Antibody Fv mutants against a WGR domain-containing protein from Herbaspirillum

The starting design was an antibody Fv that sat across the strands of its target, a WGR domain-containing protein from Herbaspirillum, mainly through two loops of the heavy chain (HC), with a little help from the light chain (LC). All structures and binding effects were computed, not measured.

Target sequence: MKKIEFNGYLIVYLTDNLFGRWRGSFAVLKNRAEVSRGSLPLQARSAEDAESELLAAAKRCMAHPLAA

Starting design: VH: EVQLLESGGGLVQPGGSLRLSCAASGFTSSTDTMSWVRQAPGKGLEWVSSILFFLGFIYYADSVKGRFTISRDNSKNTLYLQMNSLRAEDTAVYYCAREREDFDDDNNFSVVWGQGTTVTVSS VL: QAVLTQPASLSASPGASASLTCTLRSGINVGSYYIYWYQQKPGSPPQYLLRYKSDSNKQQGSGVPSRFSGSKDASANAGILLISGLQSEDEADYYCMIHHNNHWVFGGGTKLTVL

Structure prediction before any mutation:
């Protein structure tokens, strides 16, 4: 599992390629508490592009946090 | 301190099946990764499979894909390895291991190993 | 090509230091990985020693003596386990490991003899 800090949030994430198709999961944390998470298929054709696509999705979730 | 205890090893013929269990004495954490690692007689460590609790991913070594299935029963705090279509090269001591992360502190990390259970695949 | 390469054996005297190497294959960079180290004595399960990514990102296993330490040699693309003040009880097999493509990848192990 990988992690990155962004705007005071911690994103924990993982991508995988299953049968030629990229997929990813992430969780967004703040102050040790989960704010959001997501799992999605990815359109990327490489591991690097898959991570960029997943992190973009995670950052959109930080703009639209889940209700408390 | 958590302890891991494997069981279910034994003697089995090629093509047979066996289910290994790993009982944990402590509670699970969402940051746990549980793994199976094996060691053939006189050989090194070989990773078999992992389940990552936090993101729910399951991984297998290429040598066991399609034959082995990792699973867990959180109500019994137990990890399983279902082994089908067993081969002579699957003969090994099988260990379970638990990694525990703290995503806010990279210095807060632990690994615990079980004592192992022996699987012998022989005619 | 193996992902991780360890020398098969190493000998050193009591009180000396041993430097165990774990070399990553070309195409992957040691700087990007936690290098995990495990000790295994005959008839026993492996025991976690430490992990190392950088001097600010490392962790010592519970009860593991401070004479065990991790580092990296970037020019050799290698992780290093240093054992100083060698004792007879340090005679064991030592494995390195990395998380690579979501798999655990072990080195072949190094048998350390203390004579």
């Amino acid at each position: 599992m990988k992690k990155i800090e962004f705007n005071g949030y911690l994103i924990v994430y993982l991508t995988d390629n299953l049968f030629g198709r990229w997929r990813g999961s992430f969780a967004v944390l703040k102050n040790r508490a989960e704010v959001s998470r997501g799992s999605l298929p990815l359109q990327a054709r490489s591991a690097e592009d898959a991570e960029s696509e997943l992190l973009a999705a995670a950052k959109r979730c930080m703009a639209h946090p889940l209700a408390a | 301190e958590v302890q891991l205890l494997e069981s279910g090893g034994g003697l089995v013929q090629p093509g047979g099946s066996l289910r290994l269990s790993c009982a944990a004495s402590g509670f699970t954490s969402s940051t746990d990764t549980m793994s199976w690692v094996r060691q053939a007689p006189g050989k090194g460590l070989e990773w078999v499979s992992s389940i990552l609790f936090f993101l729910g991913f399951i991984y297998y070594a290429d040598s066991v894909k399609g034959r082995f299935t990792i699973s867990r029963d959180n109500s019994k705090n137990t990890l399983y390895l279902q082994m089908n279509s067993l081969r002579a090269e699957d003969t090994a001591v099988y260990y379970c291991a638990r990694e525990r992360e703290d995503f806010d502190d990279d210095n807060n990390f632990s690994v615990v190993w079980g004592q192992g259970t022996t699987v012998t695949v022989s005619s | 090509q193996a992902v991780l390469t360890q020398p098969a054996s190493l000998s050193a005297s009591p009180g000396a230091s041993a430097s165990l190497t774990c070399t990553l294959r070309s195409g992957i960079n040691v700087g990007s990985y936690y290098i995990y180290w495990y000790q295994q004595k005959p008839g026993s399960p492996p025991q976690y020693l430490l992990r190392y990514k950088s001097d600010s990102n490392k962790q010592q296993g519970s009860g593991v003596p401070s004479r065990f330490s991790g580092s990296k040699d970037a020019s050799a693309n290698a992780g290093i386990l240093l054992i100083s003040g060698l004792q007879s009880e340090d005679e064991a097999d030592y494995y390195c490991m990395i998380h690579h493509n979501n798999h655990w990848v072990f080195g072949g192990g190094t048998k350390l003899t203390v004579l």

Numbering is sequential along each chain, and binder positions are marked HC or LC. In CDR-H2, HC L52, F54, L55, F57 and Y59 covered a surface running from hydrophobic target M1, V12, A27 and L14 to polar D16, R23 and S25. In CDR-H3, HC F103 lay against target M1, V12 and L29, while HC D102, D104 and D106 formed salt bridges with target R32 or K3. LC N102 touched target L14 and T15. Each mutant was made from, and compared with, the best design so far, called the template.

Mutant 1. The HC mutations were F to Y at position 54, F to D at position 57 and D to E at position 106. HC F54 had touched target M1, V12, A27 and R37, HC F57 had covered target L14, D16, R23 and S25, and HC D106 had paired with target K3. Together, the mutations rendered the Fv far less potent in predicted binding. No reliable pose emerged, and the loss could not be assigned to any one mutation.

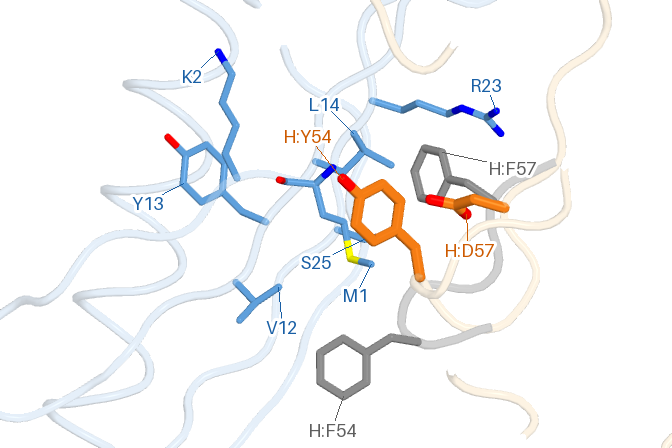
HC F to Y at position 54 and F to D at position 57, overlaid on the template pose near target M1, V12, L14 and R23, with old side chains gray, new ones orange and target residues blue. The close-ups each come from a single predicted structure, whose polar contacts are dashed; the discussion ignores those that don't recur across predictions.

Mutant 2. The mutation was F to V at HC position 103, where the ring had rested on target M1, V12 and L29 and the backbone had hydrogen-bonded to target K3. The prediction was a much worse binder. Its placement was uncertain, but valine, although hydrophobic, was probably too short to span that patch.

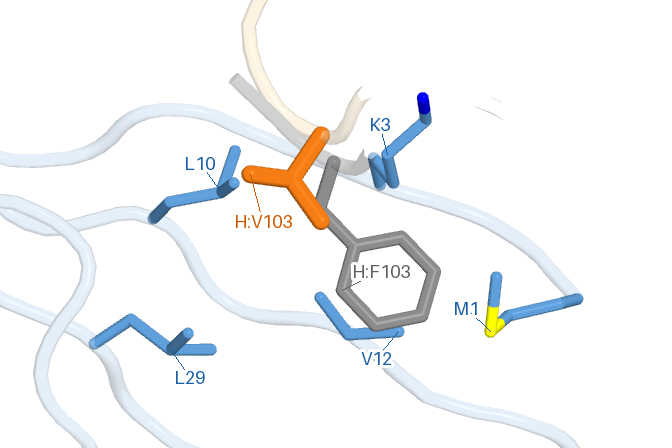
HC F to V at position 103, with target M1, K3, V12 and L29.

Mutant 3. Y to D at HC position 59 replaced a ring that had leaned on target L14. For predicted binding, this was highly detrimental. The complex could not be modelled with confidence. Losing the ring and bringing a negative charge near target D16 may both have contributed.

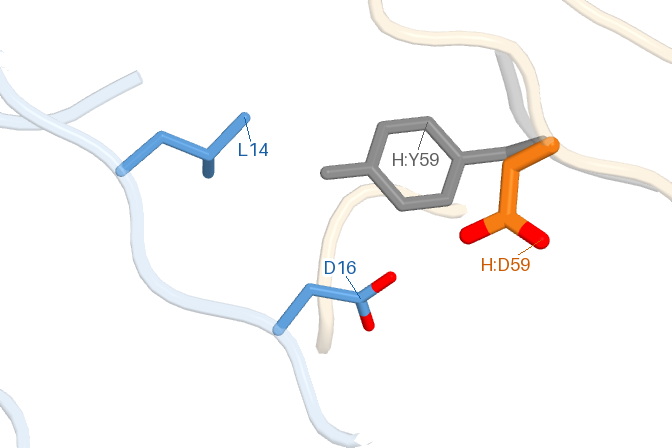
HC Y to D at position 59, overlaid on the template pose beside target L14 and D16.

Mutant 4. F to D at HC position 103 put an acid in place of the ring on target M1, V12 and L29. When it was introduced into the template, predicted binding declined steeply. No dependable pose was found. A small charged group would be expected to cover little of this patch and to resist shedding its water.

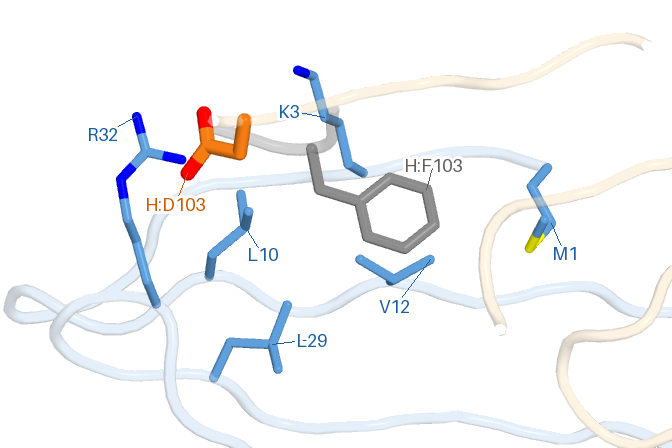
HC F to D at position 103, overlaid on the template pose near target M1, V12 and L29.

Mutant 5. L to H at HC position 55 altered a residue nestled among target M1, Y13, L14, S25 and F26. In predicted binding, the mutant underperformed the template by a wide margin. Its contacts were unresolved, but the polar imidazole plausibly suited this largely hydrophobic site less than leucine did.

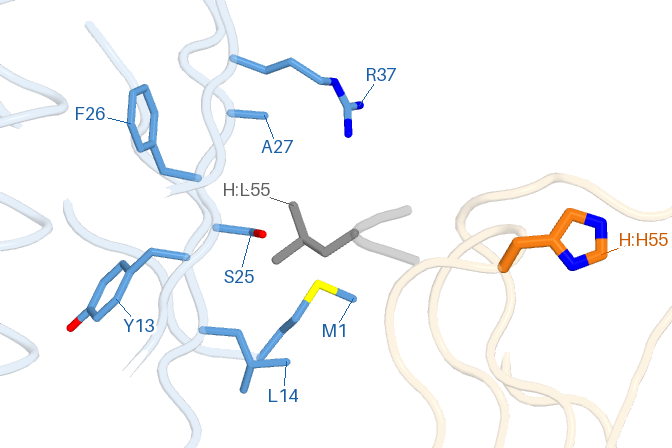
HC L to H at position 55, overlaid on the template pose among target M1, Y13, L14, S25 and F26.

Mutant 6. The HC mutations were Y to S at position 59, which had touched target L14, and D to S at position 106, which had formed a salt bridge with target K3. They rendered the Fv less potent in modelled binding. The pose was uncertain. Serine probably replaced neither the ring contact nor the charge pair, though the two effects were not separated.

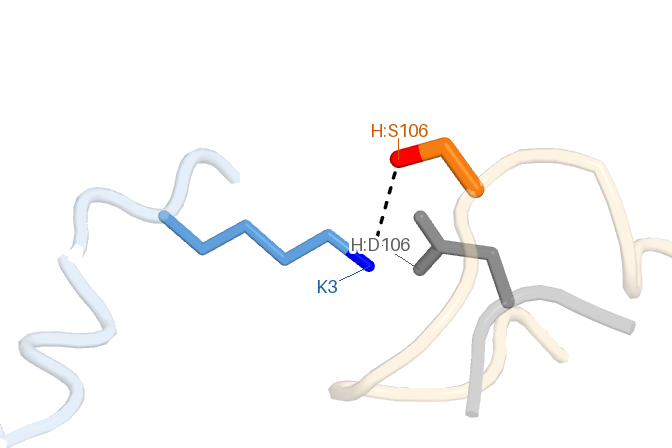
HC D to S at position 106, with target K3.

Mutant 7. The HC received Y to W at position 59, F to S at position 103 and D to R at position 104. The old residues had met target L14, the M1/V12/L29 patch and R32, respectively. This was computed to be a far worse binder, with no trustworthy pose. Loss of HC F103 may have sufficed, as in mutants 2 and 4, and arginine could also have repelled target R32.

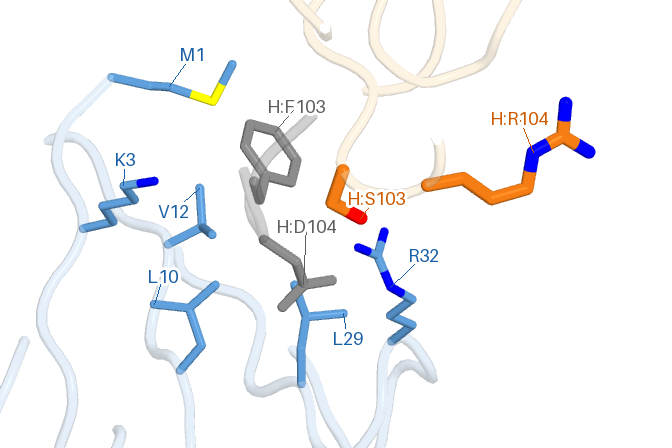
HC F to S at position 103 and D to R at position 104, overlaid on the template pose near target M1, V12, L29 and R32.

Mutant 8. The HC mutations were F to E at position 57, D to Q at position 102 and D to W at position 104. The ring had covered target L14, D16, R23 and S25, and both acids had paired with target R32. For predicted binding, the combination was strongly detrimental. Both partners of target R32 were gone, but without a reliable structure the cause remained open.

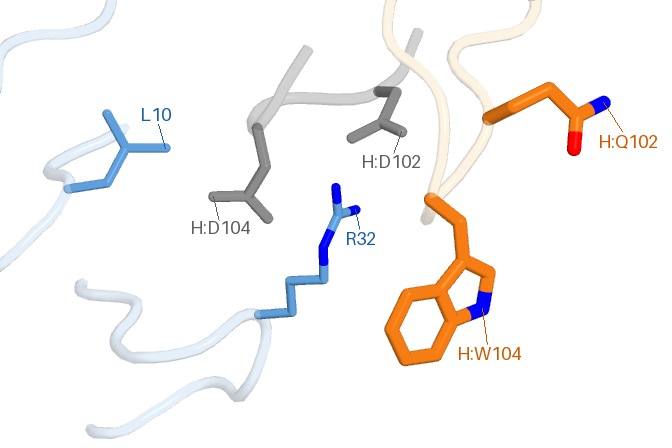
HC D to Q at position 102 and D to W at position 104, overlaid on the template pose beside target L10 and R32.

Mutant 9. F to Q at HC position 57 replaced the ring lying over target L14, D16, R23 and S25. When it was introduced, predicted binding improved greatly, and this mutant became the template. Glutamine still touched target L14 and added hydrogen bonds to R23 and S25. HC Y59 traded target L14 for a hydrogen bond to D16, and LC N102 also left target L14. This polar edge apparently preferred a side chain capable of polar interactions, which phenylalanine lacked.

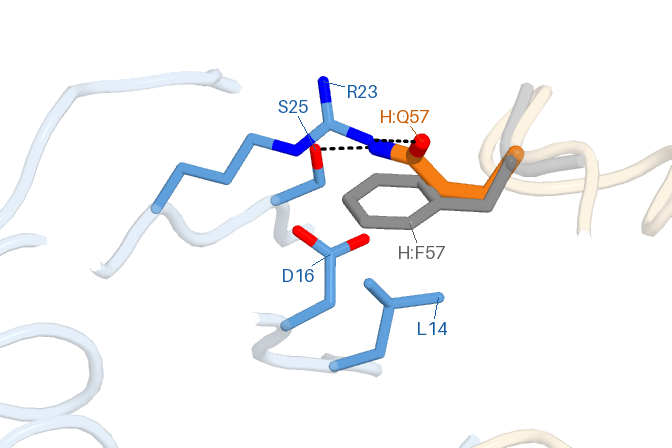
HC F to Q at position 57, with target L14, D16, R23 and S25.

Mutant 10. This combined L to F at HC position 55, Q to Y at HC position 57 and H to L at LC position 103. HC L55 had touched target M1, Y13, L14, S25 and F26, HC Q57 had bonded to target R23 and S25, and LC H103 had made no lasting contact. The mutant outperformed the template in predicted binding, and all three mutations were carried forward. HC F55 kept the leucine's contacts and also reached target V12, A27 and R37. HC Y57 covered target L14, D16 and R23 while hydrogen-bonding to S25, and LC L103 stayed uninvolved. Fuller packing was a likely reason, although no mutation was tested alone.

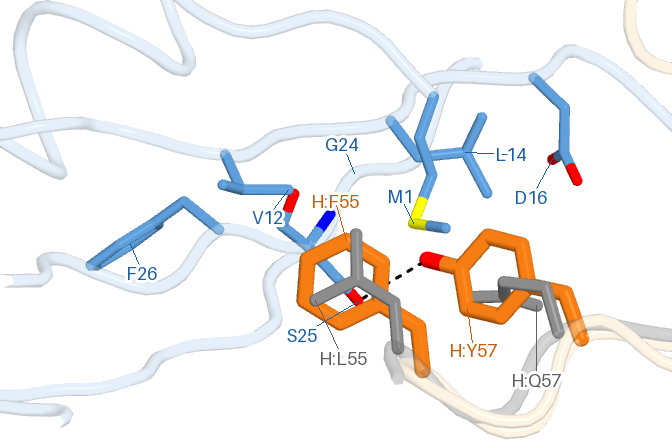
HC L to F at position 55 and Q to Y at position 57, with target M1, V12, L14, D16 and S25.

Mutant 11. The HC mutations were L to I at position 52, which by then touched target L14, and D to Y at position 104, which had formed a salt bridge with target R32. They rendered the Fv more potent in predicted binding, and both entered the template. HC I52 met target M1, while HC Y104 lay against target L10 and R32 and hydrogen-bonded to the R32 backbone. The ring may have added useful surface while HC D102 maintained a charge pair, but the gain belonged to the two mutations jointly.

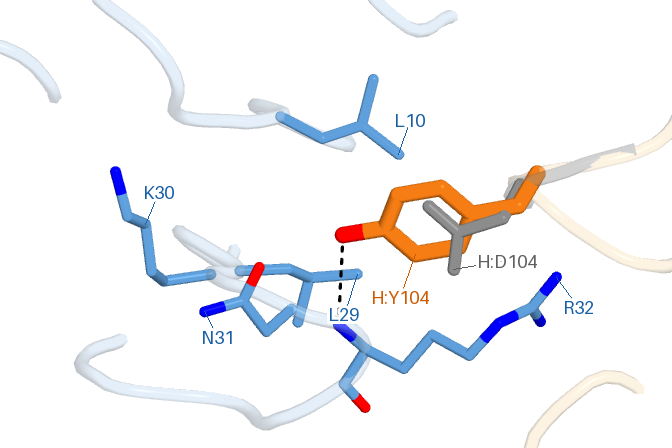
HC D to Y at position 104, with target L10, L29 and R32.

Mutant 12. F to E at HC position 54 changed a residue that had rested on target M1, V12 and A27, with its backbone bonded to target R37. The prediction was a far poorer binder. Glutamate only grazed target R37, and neighbouring HC F55 lost target Y13 and L14. A nearby positive charge evidently could not compensate for the missing hydrophobic contact.

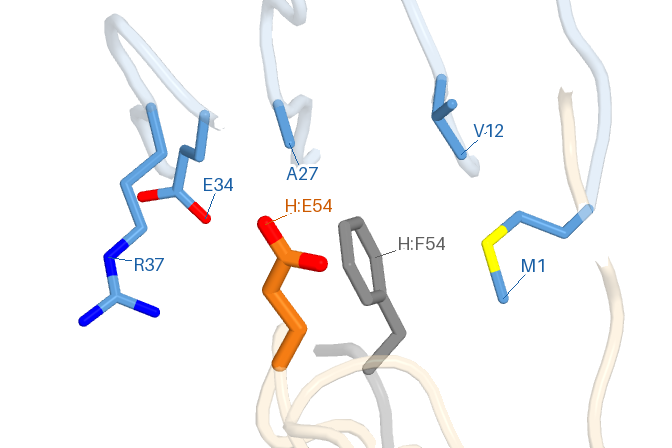
HC F to E at position 54, with target M1, V12, A27, E34 and R37.

Mutant 13. The mutations were Y to R at HC position 57, S to T at HC position 110 and H to I at LC position 99. Only the tyrosine had consistently touched the target, at L14, D16, R23 and S25. For predicted binding, the set was about neutral and was not kept. HC R57 formed a salt bridge with target D16 and hydrogen bonds to S25 and S39, perhaps offset by repulsion from target R23. The other two positions still made no steady contact.

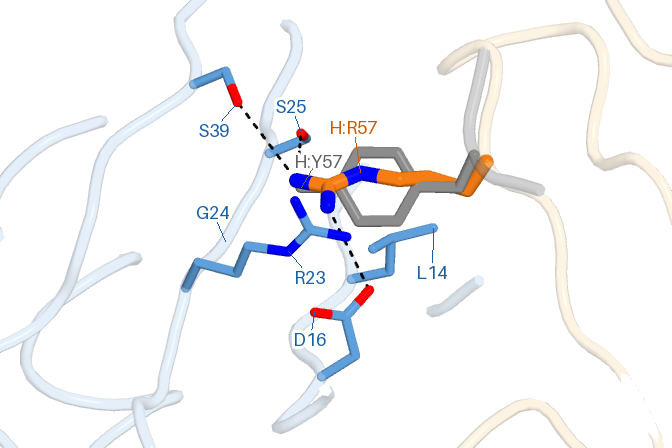
HC Y to R at position 57, with target D16, R23, S25 and S39.

Mutant 14. F to E at HC position 55 replaced the ring seated among target M1, V12, Y13, L14, S25, F26, A27 and R37. When it was introduced, predicted binding declined sharply. Glutamate found no stable partner, the Fv shifted, and HC F54 lost its hold on target V12 and R37. Together with mutant 5, this suggested that the position served as a hydrophobic anchor for the loop.

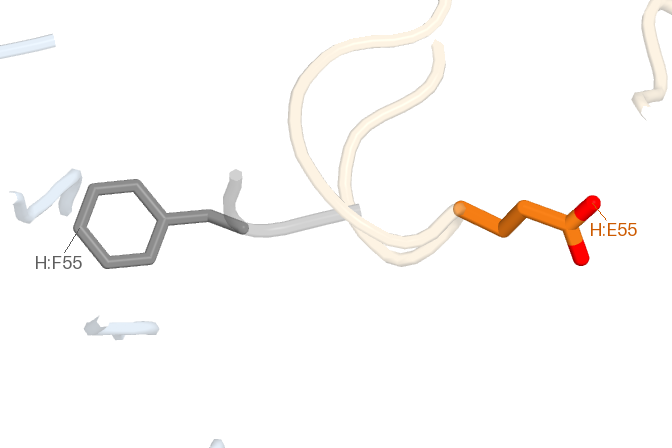
HC F to E at position 55, with the template binder overlaid on the mutant pose and no target residue near enough to draw.

Mutant 15. E to I at HC position 99 changed a CDR-H3 residue with no persistent target contact. The mutant's predicted binding paralleled that of the template, which was retained. Isoleucine did not engage the target either, which probably explained why removing the charge mattered so little.

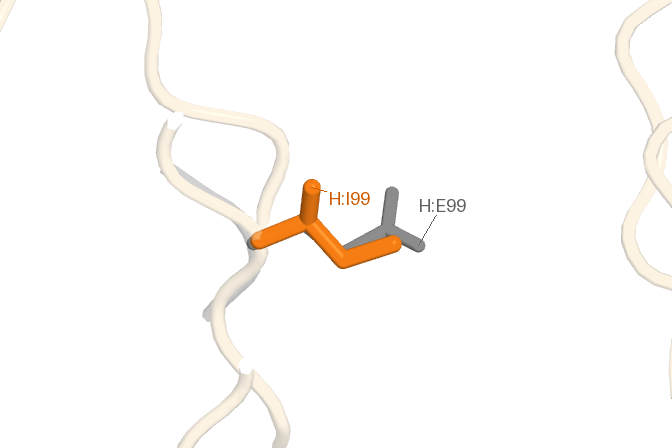
HC E to I at position 99, with no target residue near enough to draw.

Mutant 16. Y to D at HC position 57 replaced the ring that had covered target L14, D16 and R23 and bonded to S25. This left the Fv neither more nor less potent in predicted binding, and the template stood. Aspartate still touched target L14 and formed a salt bridge with R23, but sat near the like charge of D16. Mirroring arginine in mutant 13, it seemed to gain an attraction at the price of a repulsion.

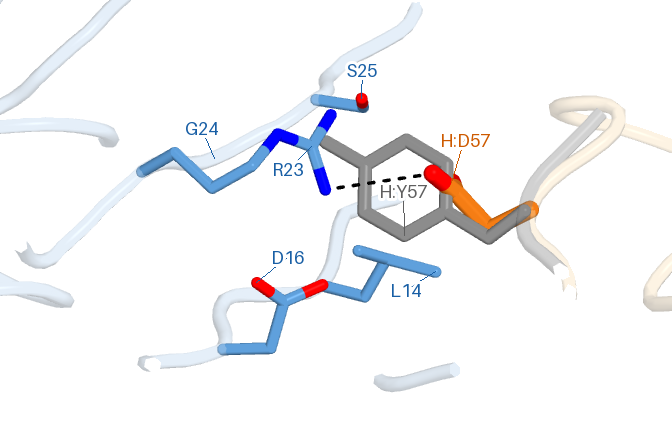
HC Y to D at position 57, with target L14, D16, R23 and S25.

Mutant 17. The HC mutations were Y to F at position 104, which had touched target L10 and R32, and D to A at position 106, the partner of target K3. The change was predicted to be roughly neutral and was not adopted. HC F104 lost the hydrogen bond to the target backbone but lay against target L10, L29 and R32. HC A106 made no lasting contact, and HC D102 lost its salt bridge to target R32. These polar links either contributed little or were balanced by the added packing.

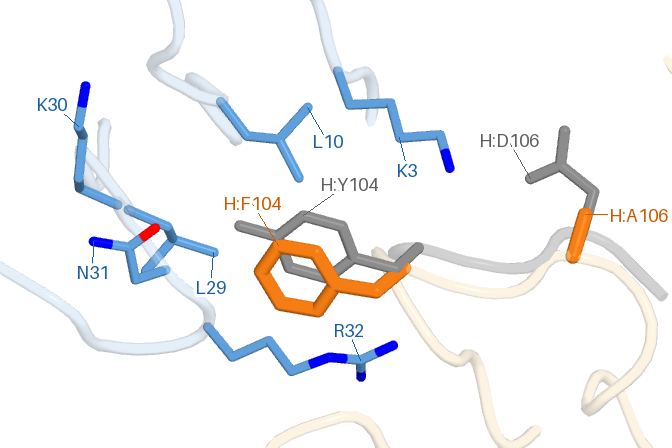
HC Y to F at position 104 and D to A at position 106, with target K3, L10, L29 and R32.

Mutant 18. Y to V at HC position 104 shortened the side chain that had lain on target L10 and R32 and bonded to the R32 backbone. When it was introduced, predicted binding held steady, and the template was unchanged. Valine touched only target R32, suggesting that neither the ring nor its hydrogen bond was essential.

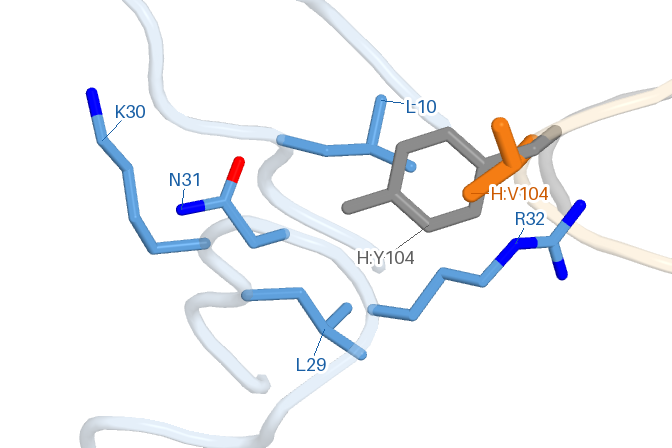
HC Y to V at position 104, with target L10, L29 and R32.

The best design overall was mutant 11, which had a confidently modelled interface and was predicted to bind far better than the start. Its net HC mutations were L to I at position 52, L to F at position 55, F to Y at position 57 and D to Y at position 104, alongside H to L at LC position 103.

Final design: VH: EVQLLESGGGLVQPGGSLRLSCAASGFTSSTDTMSWVRQAPGKGLEWVSSIIFFFGYIYYADSVKGRFTISRDNSKNTLYLQMNSLRAEDTAVYYCAREREDFYDDNNFSVVWGQGTTVTVSS VL: QAVLTQPASLSASPGASASLTCTLRSGINVGSYYIYWYQQKPGSPPQYLLRYKSDSNKQQGSGVPSRFSGSKDASANAGILLISGLQSEDEADYYCMIHHNNLWVFGGGTKLTVL

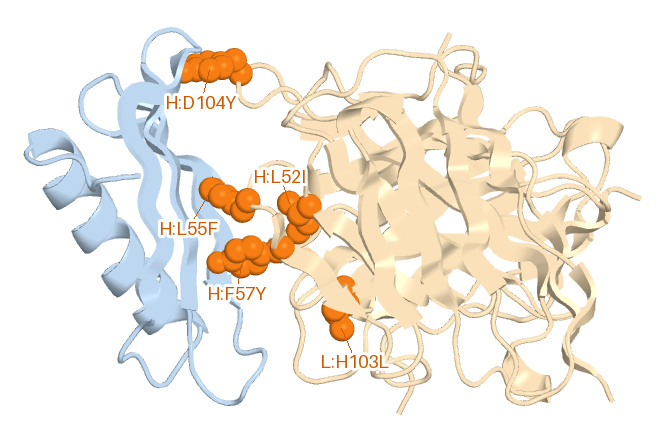
The final complex, with the target pale blue, the binder pale orange and side chains that differ from the start shown as orange spheres.

The predictions favored a hydrophobic core of HC F54, F55 and F103 over target M1, V12 and their neighbours, with HC I52 alongside. At HC position 57 they favored a side chain that could touch target L14 while making polar interactions with D16, R23 or S25. Glutamine was far better there than phenylalanine, and in a later template arginine (with two other mutations) and aspartate each matched tyrosine. HC position 59 was best left as tyrosine, which finally hydrogen-bonded to target D16.

The rim near target K3 and R32 was more permissive: tyrosine, phenylalanine and valine all served at HC position 104, and the HC D106 salt bridge was dispensable in one double mutant. The predictions argued most strongly against shrinking HC F103, placing histidine at HC position 55, or putting an acid at HC position 54, 55, 59 or 103.